# Fitting a helical minibinder to the toxin CcdB

How does a protein grip a surface that is part grease, part charge and part bare backbone? This site on the toxin CcdB from Mesorhizobium mixes all three: strands rich in small nonpolar side chains, loops full of proline and methionine, and a scattering of arginine and lysine.

The target sequence: MARYDVFAGRVEGSYLLDVQSDLLDDFKTRVVIPLLPITMTPPPMRKLHPILEINGRKLIMATHLIATVPAKELGESRLNITRHHDDIVAALDMLFQGF

The starting 91-residue minibinder: SKEEEKKAARKELEKLFDKMEKKIDKFKFKDKELKKIAKAQLSAQKKLNFKMFEHLKENGGDNFPKYAKTYLLMVEERLDFQFLAIKELNS

The predicted pose of the binder on its target:
Amino acid sequence: MARYDVFAGRVEGSYLLDVQSDLLDDFKTRVVIPLLPITMTPPPMRKLHPILEINGRKLIMATHLIATVPAKELGESRLNITRHHDDIVAALDMLFQGF
Amino acid sequence: SKEEEKKAARKELEKLFDKMEKKIDKFKFKDKELKKIAKAQLSAQKKLNFKMFEHLKENGGDNFPKYAKTYLLMVEERLDFQFLAIKELNS
Repeated sequence: MARYDVFAGRVEGSYLLDVQSDLLDDFKTRVVIPLLPITMTPPPMRKLHPILEINGRKLIMATHLIATVPAKELGESRLNITRHHDDIVAALDMLFQGF
Repeated sequence: SKEEEKKAARKELEKLFDKMEKKIDKFKFKDKELKKIAKAQLSAQKKLNFKMFEHLKENGGDNFPKYAKTYLLMVEERLDFQFLAIKELNS
């Protein structure tokens, strides 16, 4: 299980993005953020809700719904989106620091 | 009416947070610091999600009922995850 792994979410069509540092891989919990299809939510708030293109689909990162979850609640990793690092970090900065 | 739908959805959001507050209050924590952190995180999440709900009301238009349904499901999922994590960390 690695940072920026993507798992299936509980809501149909949604996913969970693992944003936890690899230095914490031994923890029994992971920090995750939902990814939602752009058709399921109103237009995003800039920077806080980046639109990420993943396998030809546009997904909104619902950063305000950040959660800690037991690692055993996550299934198999579907893919890894390390290429979106800059957008993900900017969203986390917006959540925690407001800029 | 559209206003009644917005009020009903807001009431459902309140119920989700009220339910979680009660679950945390009733849960027997082994660690007082974990309880303190859980309550602080829930309080911050409540404030943030009510602000996001206002954004949803202002920007949902005719799609507000559909967007609100999805939003409430996602908040419920987030709260369920928090409680599962509390149980894991308390064990």

Every structure and binding effect here is a computed prediction, and none has been measured in a laboratory. The binder meets the target with its second and third helices. Each variant alters the best design so far, called the parent. Residues belong to the binder unless marked as the target's.

## 1. Binding after L48Q and H55V: up, down or flat?

Far down, by prediction. In helix 2, L48 rests against the target's H64, while H55 touches the target's M45 and hydrogen-bonds to its P43 backbone. Neither replacement keeps a steady contact, and M52 loses the target's M45 too. A new backbone hydrogen bond from T70 to the target's M40 evidently cannot compensate. Either change could be responsible.

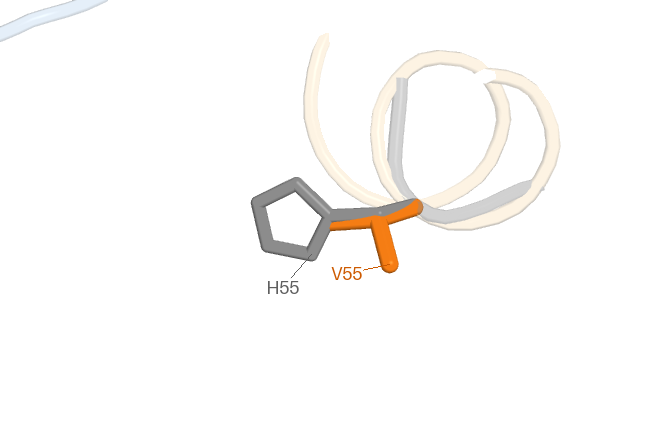
H55V, with the old side chain gray and the new one orange; target residues, blue in the close-ups, are too distant to appear here. Throughout, dashed lines are the polar contacts of just the one model drawn; the description keeps to bonds found in a majority of the models.

## 2. Is pairing L48K with F81Q neutral for binding?

No, it is predicted to be highly detrimental. F81, in helix 3, lies against the target's R10, L16, A67 and V69, and L48 against its H64. With both turned polar, no reliable bound structure emerges. Losing nonpolar contact on both helices is a plausible cause.

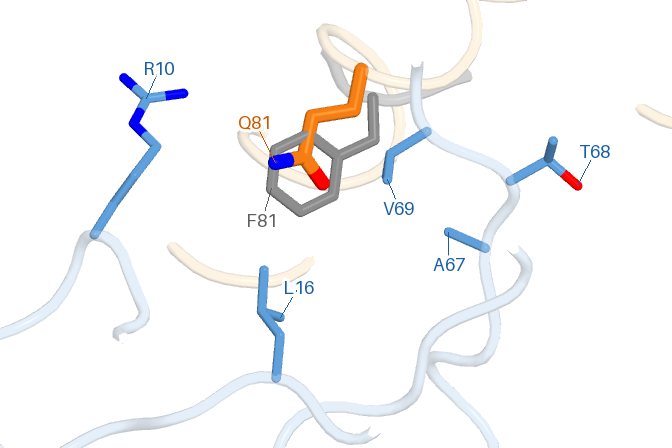
F81Q beside the target's R10, L16, A67, T68 and V69.

## 3. How does the E77I variant fare against the parent?

It fares better in the prediction and becomes the parent. In helix 3, E77 touches the target's R10 and hydrogen-bonds to its backbone. Isoleucine keeps only the touch, and D80's salt bridge to that arginine also goes, while N49 gains a hydrogen bond to the target's H64 backbone. Arginine has a hydrocarbon stem, which may favor a compact, branched neighbor.

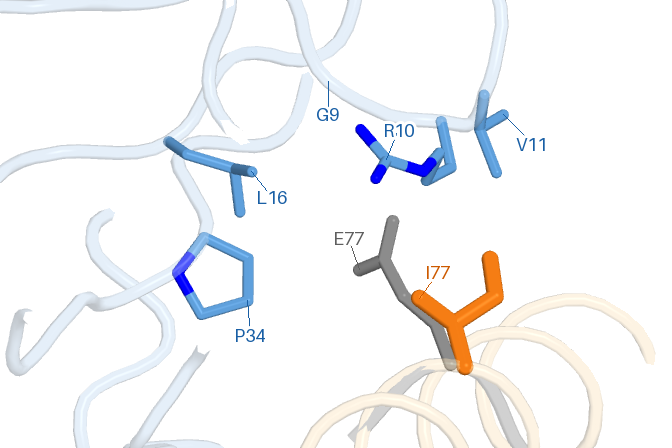
E77I near the target's R10, V11, L16 and P34.

## 4. Which way does binding move with L84F?

Sharply down, the model says. L84, late in helix 3, sits against the target's P70 and E73, and phenylalanine leaves no trustworthy complex. Both side chains are nonpolar, so the ring's size or shape is the likely problem.

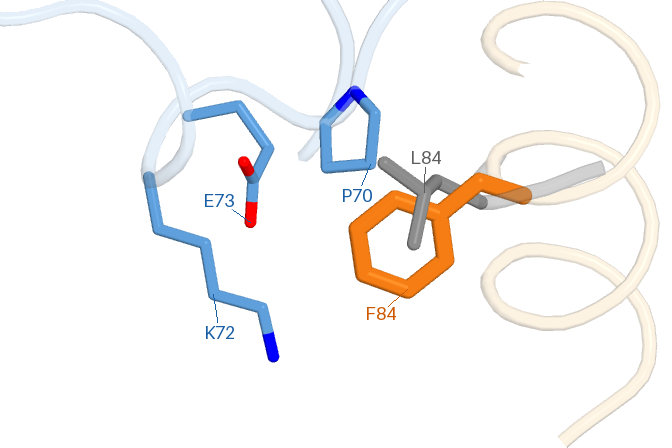
L84F with the target's P70, K72 and E73.

## 5. Are M74I and L84V neutral together?

No, their computed effect is severely harmful. M74, midway along helix 3, reaches the target's P34, L36 and L65, and L84 meets its P70 and E73. Both replacements branch close to the backbone and have less reach. The binding geometry becomes uncertain, and this pair alone cannot show which change matters.

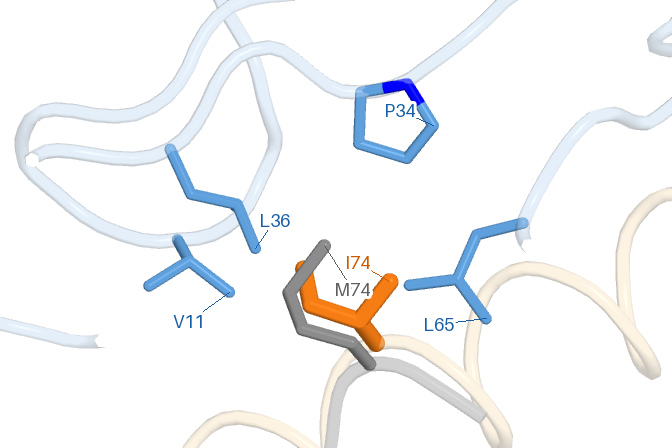
M74I among the target's V11, P34, L36 and L65.

## 6. How does a variant with R78M and Q82D compare?

It is predicted to bind better, and both changes carry forward. R78 contacts the target's L65 and A67 and hydrogen-bonds to its I66 backbone. Methionine gives up that bond but adds the target's L16 and P34, a nonpolar cluster that probably suits an uncharged chain.

One turn along helix 3, Q82 only grazes the target's T68, whereas D82 hydrogen-bonds to that residue's backbone and touches the target's A67. The changes share the credit.

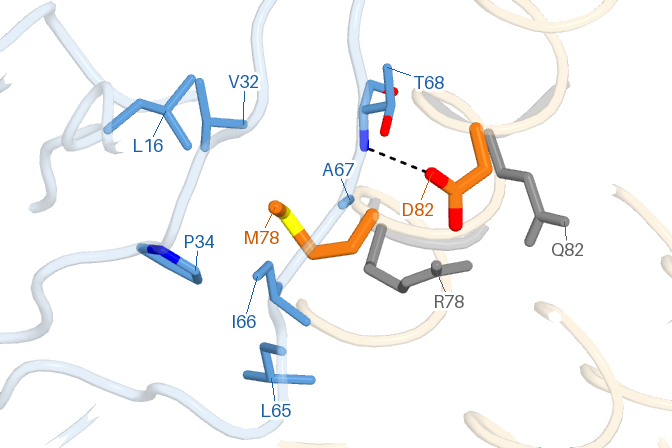
R78M and Q82D facing the target's L16, P34, L65, A67 and T68.

## 7. What happens to binding after F81H?

Predicted binding goes down. Like phenylalanine, histidine touches the target's R10 and V69, and it adds a hydrogen bond to R10, while D80 regains its salt bridge. But it no longer reaches the target's L16, and L84 loses the target's E73. The larger ring's nonpolar coverage seems worth more than the polar gains.

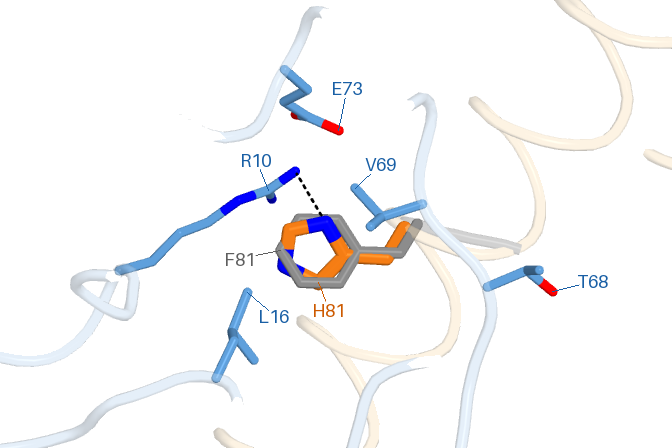
F81H with the target's R10, L16, V69 and E73.

## 8. Is combining M78F with L84F harmless?

No, it is modelled as very damaging, with no dependable bound arrangement. Rigid rings replace M78, amid the target's L16, P34, L65 and A67, and L84, beside its P70 and E73. Since L84F was already disruptive alone, this says little about position 78.

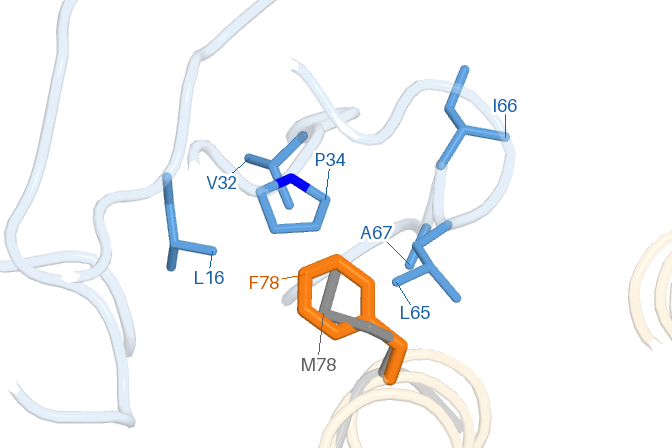
M78F among the target's L16, V32, P34, L65 and A67.

## 9. How does Y67F fare?

About equally, in the calculation, so the parent stays. Either ring at this helix 3 position lies along the target's M40, T41 and P42. The tyrosine hydroxyl appears dispensable.

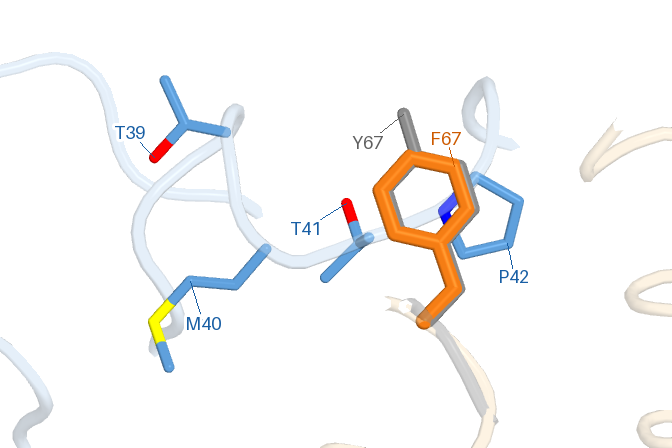
Y67F along the target's loop from T39 to P42.

## 10. Where does binding go with K66R and F81H?

Down, as computed. In helix 3, R66 keeps the lysine's hydrogen bond to the target's T39 backbone. H81 again gains a hydrogen bond to the target's R10 and loses its L16. The result resembles F81H alone, so histidine is the likelier culprit.

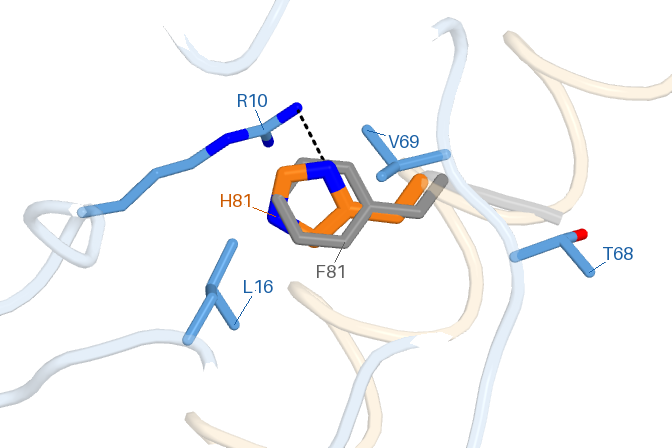
F81H near the target's R10, L16, T68 and V69.

## 11. Is F81Y a neutral change?

Yes, it is predicted to be neutral and is not kept. Tyrosine preserves the contacts with the target's R10, L16 and V69 and adds a hydrogen bond to R10, and D80's salt bridge returns. Histidine made those polar gains too but lost the target's L16, which suggests that the six-membered ring's reach is what counts.

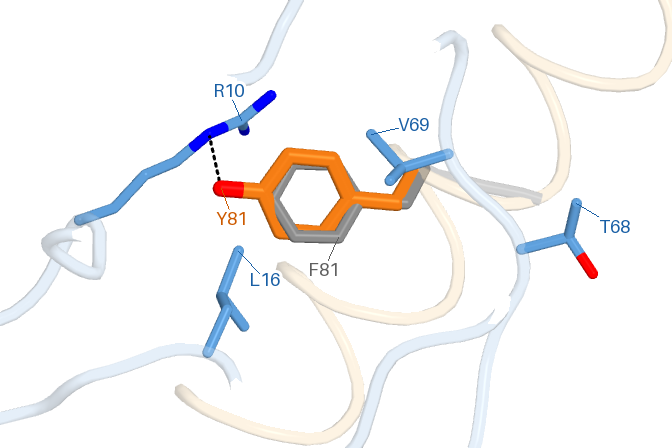
F81Y next to the target's R10, L16, T68 and V69.

## 12. How does I77M measure up?

It fares worse in the model. Methionine still meets the target's R10, but L73 loses the target's V11 and M78 loses its L16. An unbranched, flexible chain may support the surrounding contacts less well than isoleucine does.

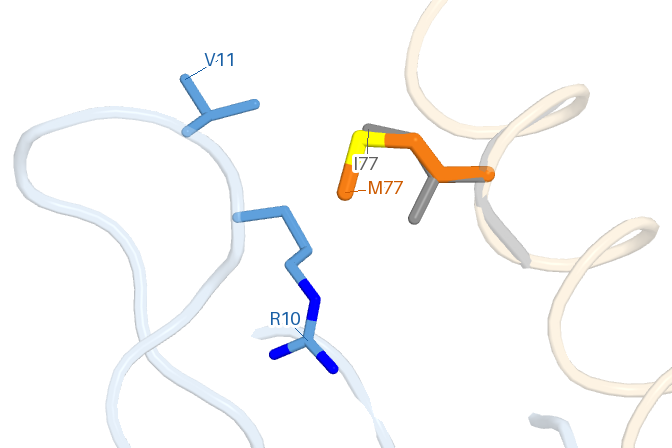
I77M with the target's R10 and V11.

## 13. Do Q45K and H55D move binding up or down?

Neither: the prediction is flat, and the parent stands. In helix 2, K45 retains the glutamine's hydrogen bond to the target's I66 backbone. D55 loses histidine's bond to the target's P43 backbone and only brushes its M45. Histidine's contacts therefore seem to contribute little, unless the lysine offsets their loss.

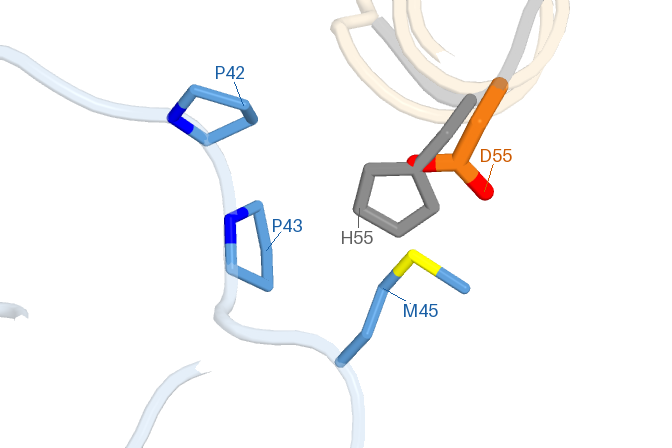
H55D near the target's P42, P43 and M45.

## 14. Is I77L neutral for binding?

Yes, the expected effect is neutral, and isoleucine stays. Leucine leans on the target's R10 just as isoleucine does. Given the results for glutamate and methionine, the position appears to favor a branched hydrocarbon, wherever the branch falls.

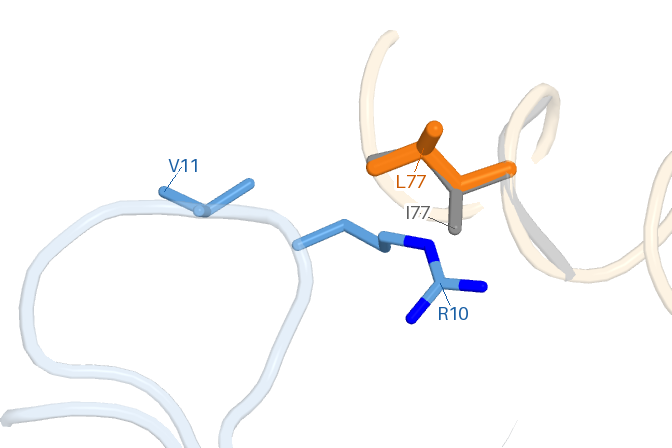
I77L beside the target's R10 and V11.

## 15. How does L89K compare with the parent?

Its predicted binding is about the same, so it is not adopted. At the end of helix 3, lysine touches the target's T29 as leucine does. Its stem can presumably supply that contact while the charge stays in water.

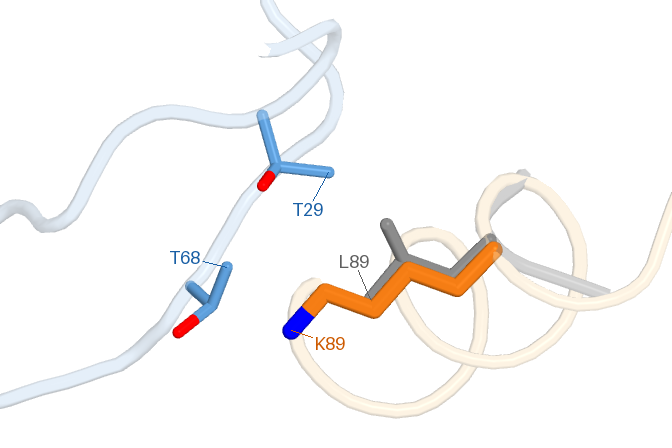
L89K with the target's T29 and T68.

## 16. And binding after L48Q and E88F?

Steeply down, by calculation. Q48 makes only glancing contact with the target's H64 and L95. F88 keeps the glutamate's contacts with the target's K28, T29 and P70 but cannot form its salt bridge to K72. Either loss could matter, although every variant with a polar residue at 48 has fallen far behind.

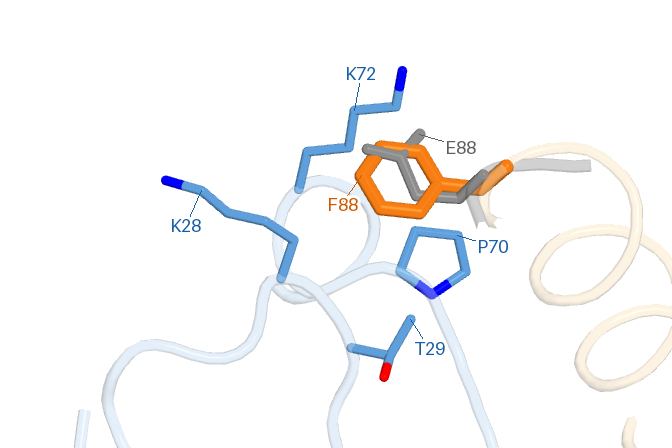
E88F among the target's K28, T29, P70 and K72.

## 17. Is pairing M52Y with H55Y neutral?

No, it is predicted to be beneficial, and both changes join the parent. M52 touches the target's M45, L48 and H64, whereas Y52 settles against its H49 and H64. Y55 keeps histidine's links to the target's M45 and P43 backbone, then adds contact with its P42 and a hydrogen bond to its P44 backbone.

Tyrosine plausibly suits this loop because its ring can lie against proline while its hydroxyl finds exposed backbone. Neither change is tested alone.

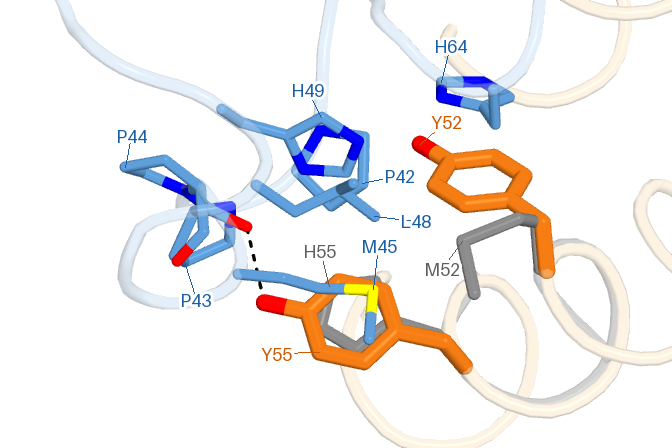
M52Y and H55Y by the target's P42, P43, P44, M45, H49 and H64.

## 18. How does M74I fare on its own?

About equally, as modelled, so methionine remains. Isoleucine keeps the target's P34, L36 and L65 but loses its V11, and Y55 drops its bond to the target's P44. This tolerance points toward L84V as the problem in variant 5, though the parent has changed since then.

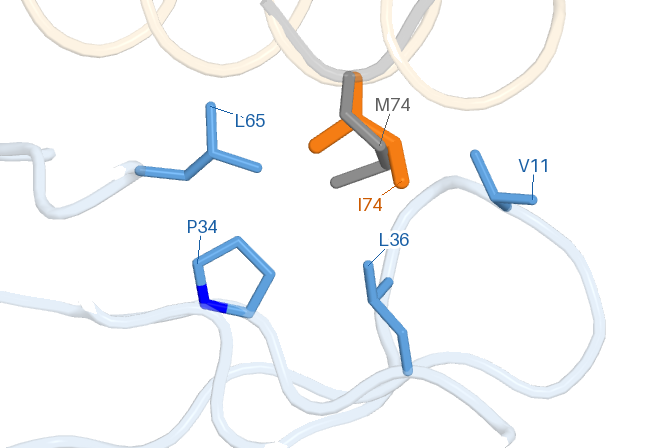
M74I with the target's V11, P34, L36 and L65.

## What CcdB wants from a binder

The best design is variant 17, which carries M52Y, H55Y, E77I, R78M and Q82D. It is predicted to bind far better than the start, with a confidently modelled interface.

Its sequence: SKEEEKKAARKELEKLFDKMEKKIDKFKFKDKELKKIAKAQLSAQKKLNFKYFEYLKENGGDNFPKYAKTYLLMVEIMLDFDFLAIKELNS

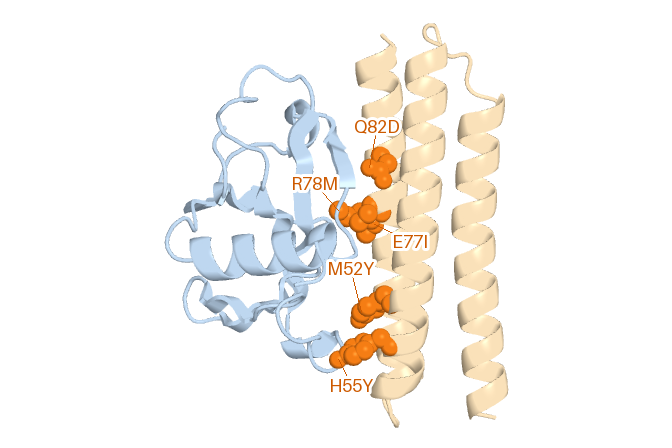
The final complex, with the target pale blue, the binder pale orange and the side chains changed from the start as orange spheres.

The predictions favor a largely nonpolar face on helix 3. That means methionine or isoleucine at 74, isoleucine or leucine at 77 beside the target's R10, and phenylalanine or tyrosine at 81, reaching its L16 and V69. M78 and D82 are favored as a pair, covering the target's nonpolar cluster and bonding to its T68 backbone. Leucine best suits 84, against the target's P70.

On helix 2, they favor keeping L48 against the target's H64 and pairing tyrosines at 52 and 55, by its H49 and its proline-rich loop. Position 67 accepts phenylalanine or tyrosine, and 89 tolerates lysine.

The clearest things to avoid are phenylalanine at 84, histidine at 81 and methionine at 77. Polar residues at 48, glutamine at 81, valine at 55 or 84 and losing E88's salt bridge also look risky, though each appears only alongside another change. An extra hydrogen bond does little for predicted binding here if it costs nonpolar fit.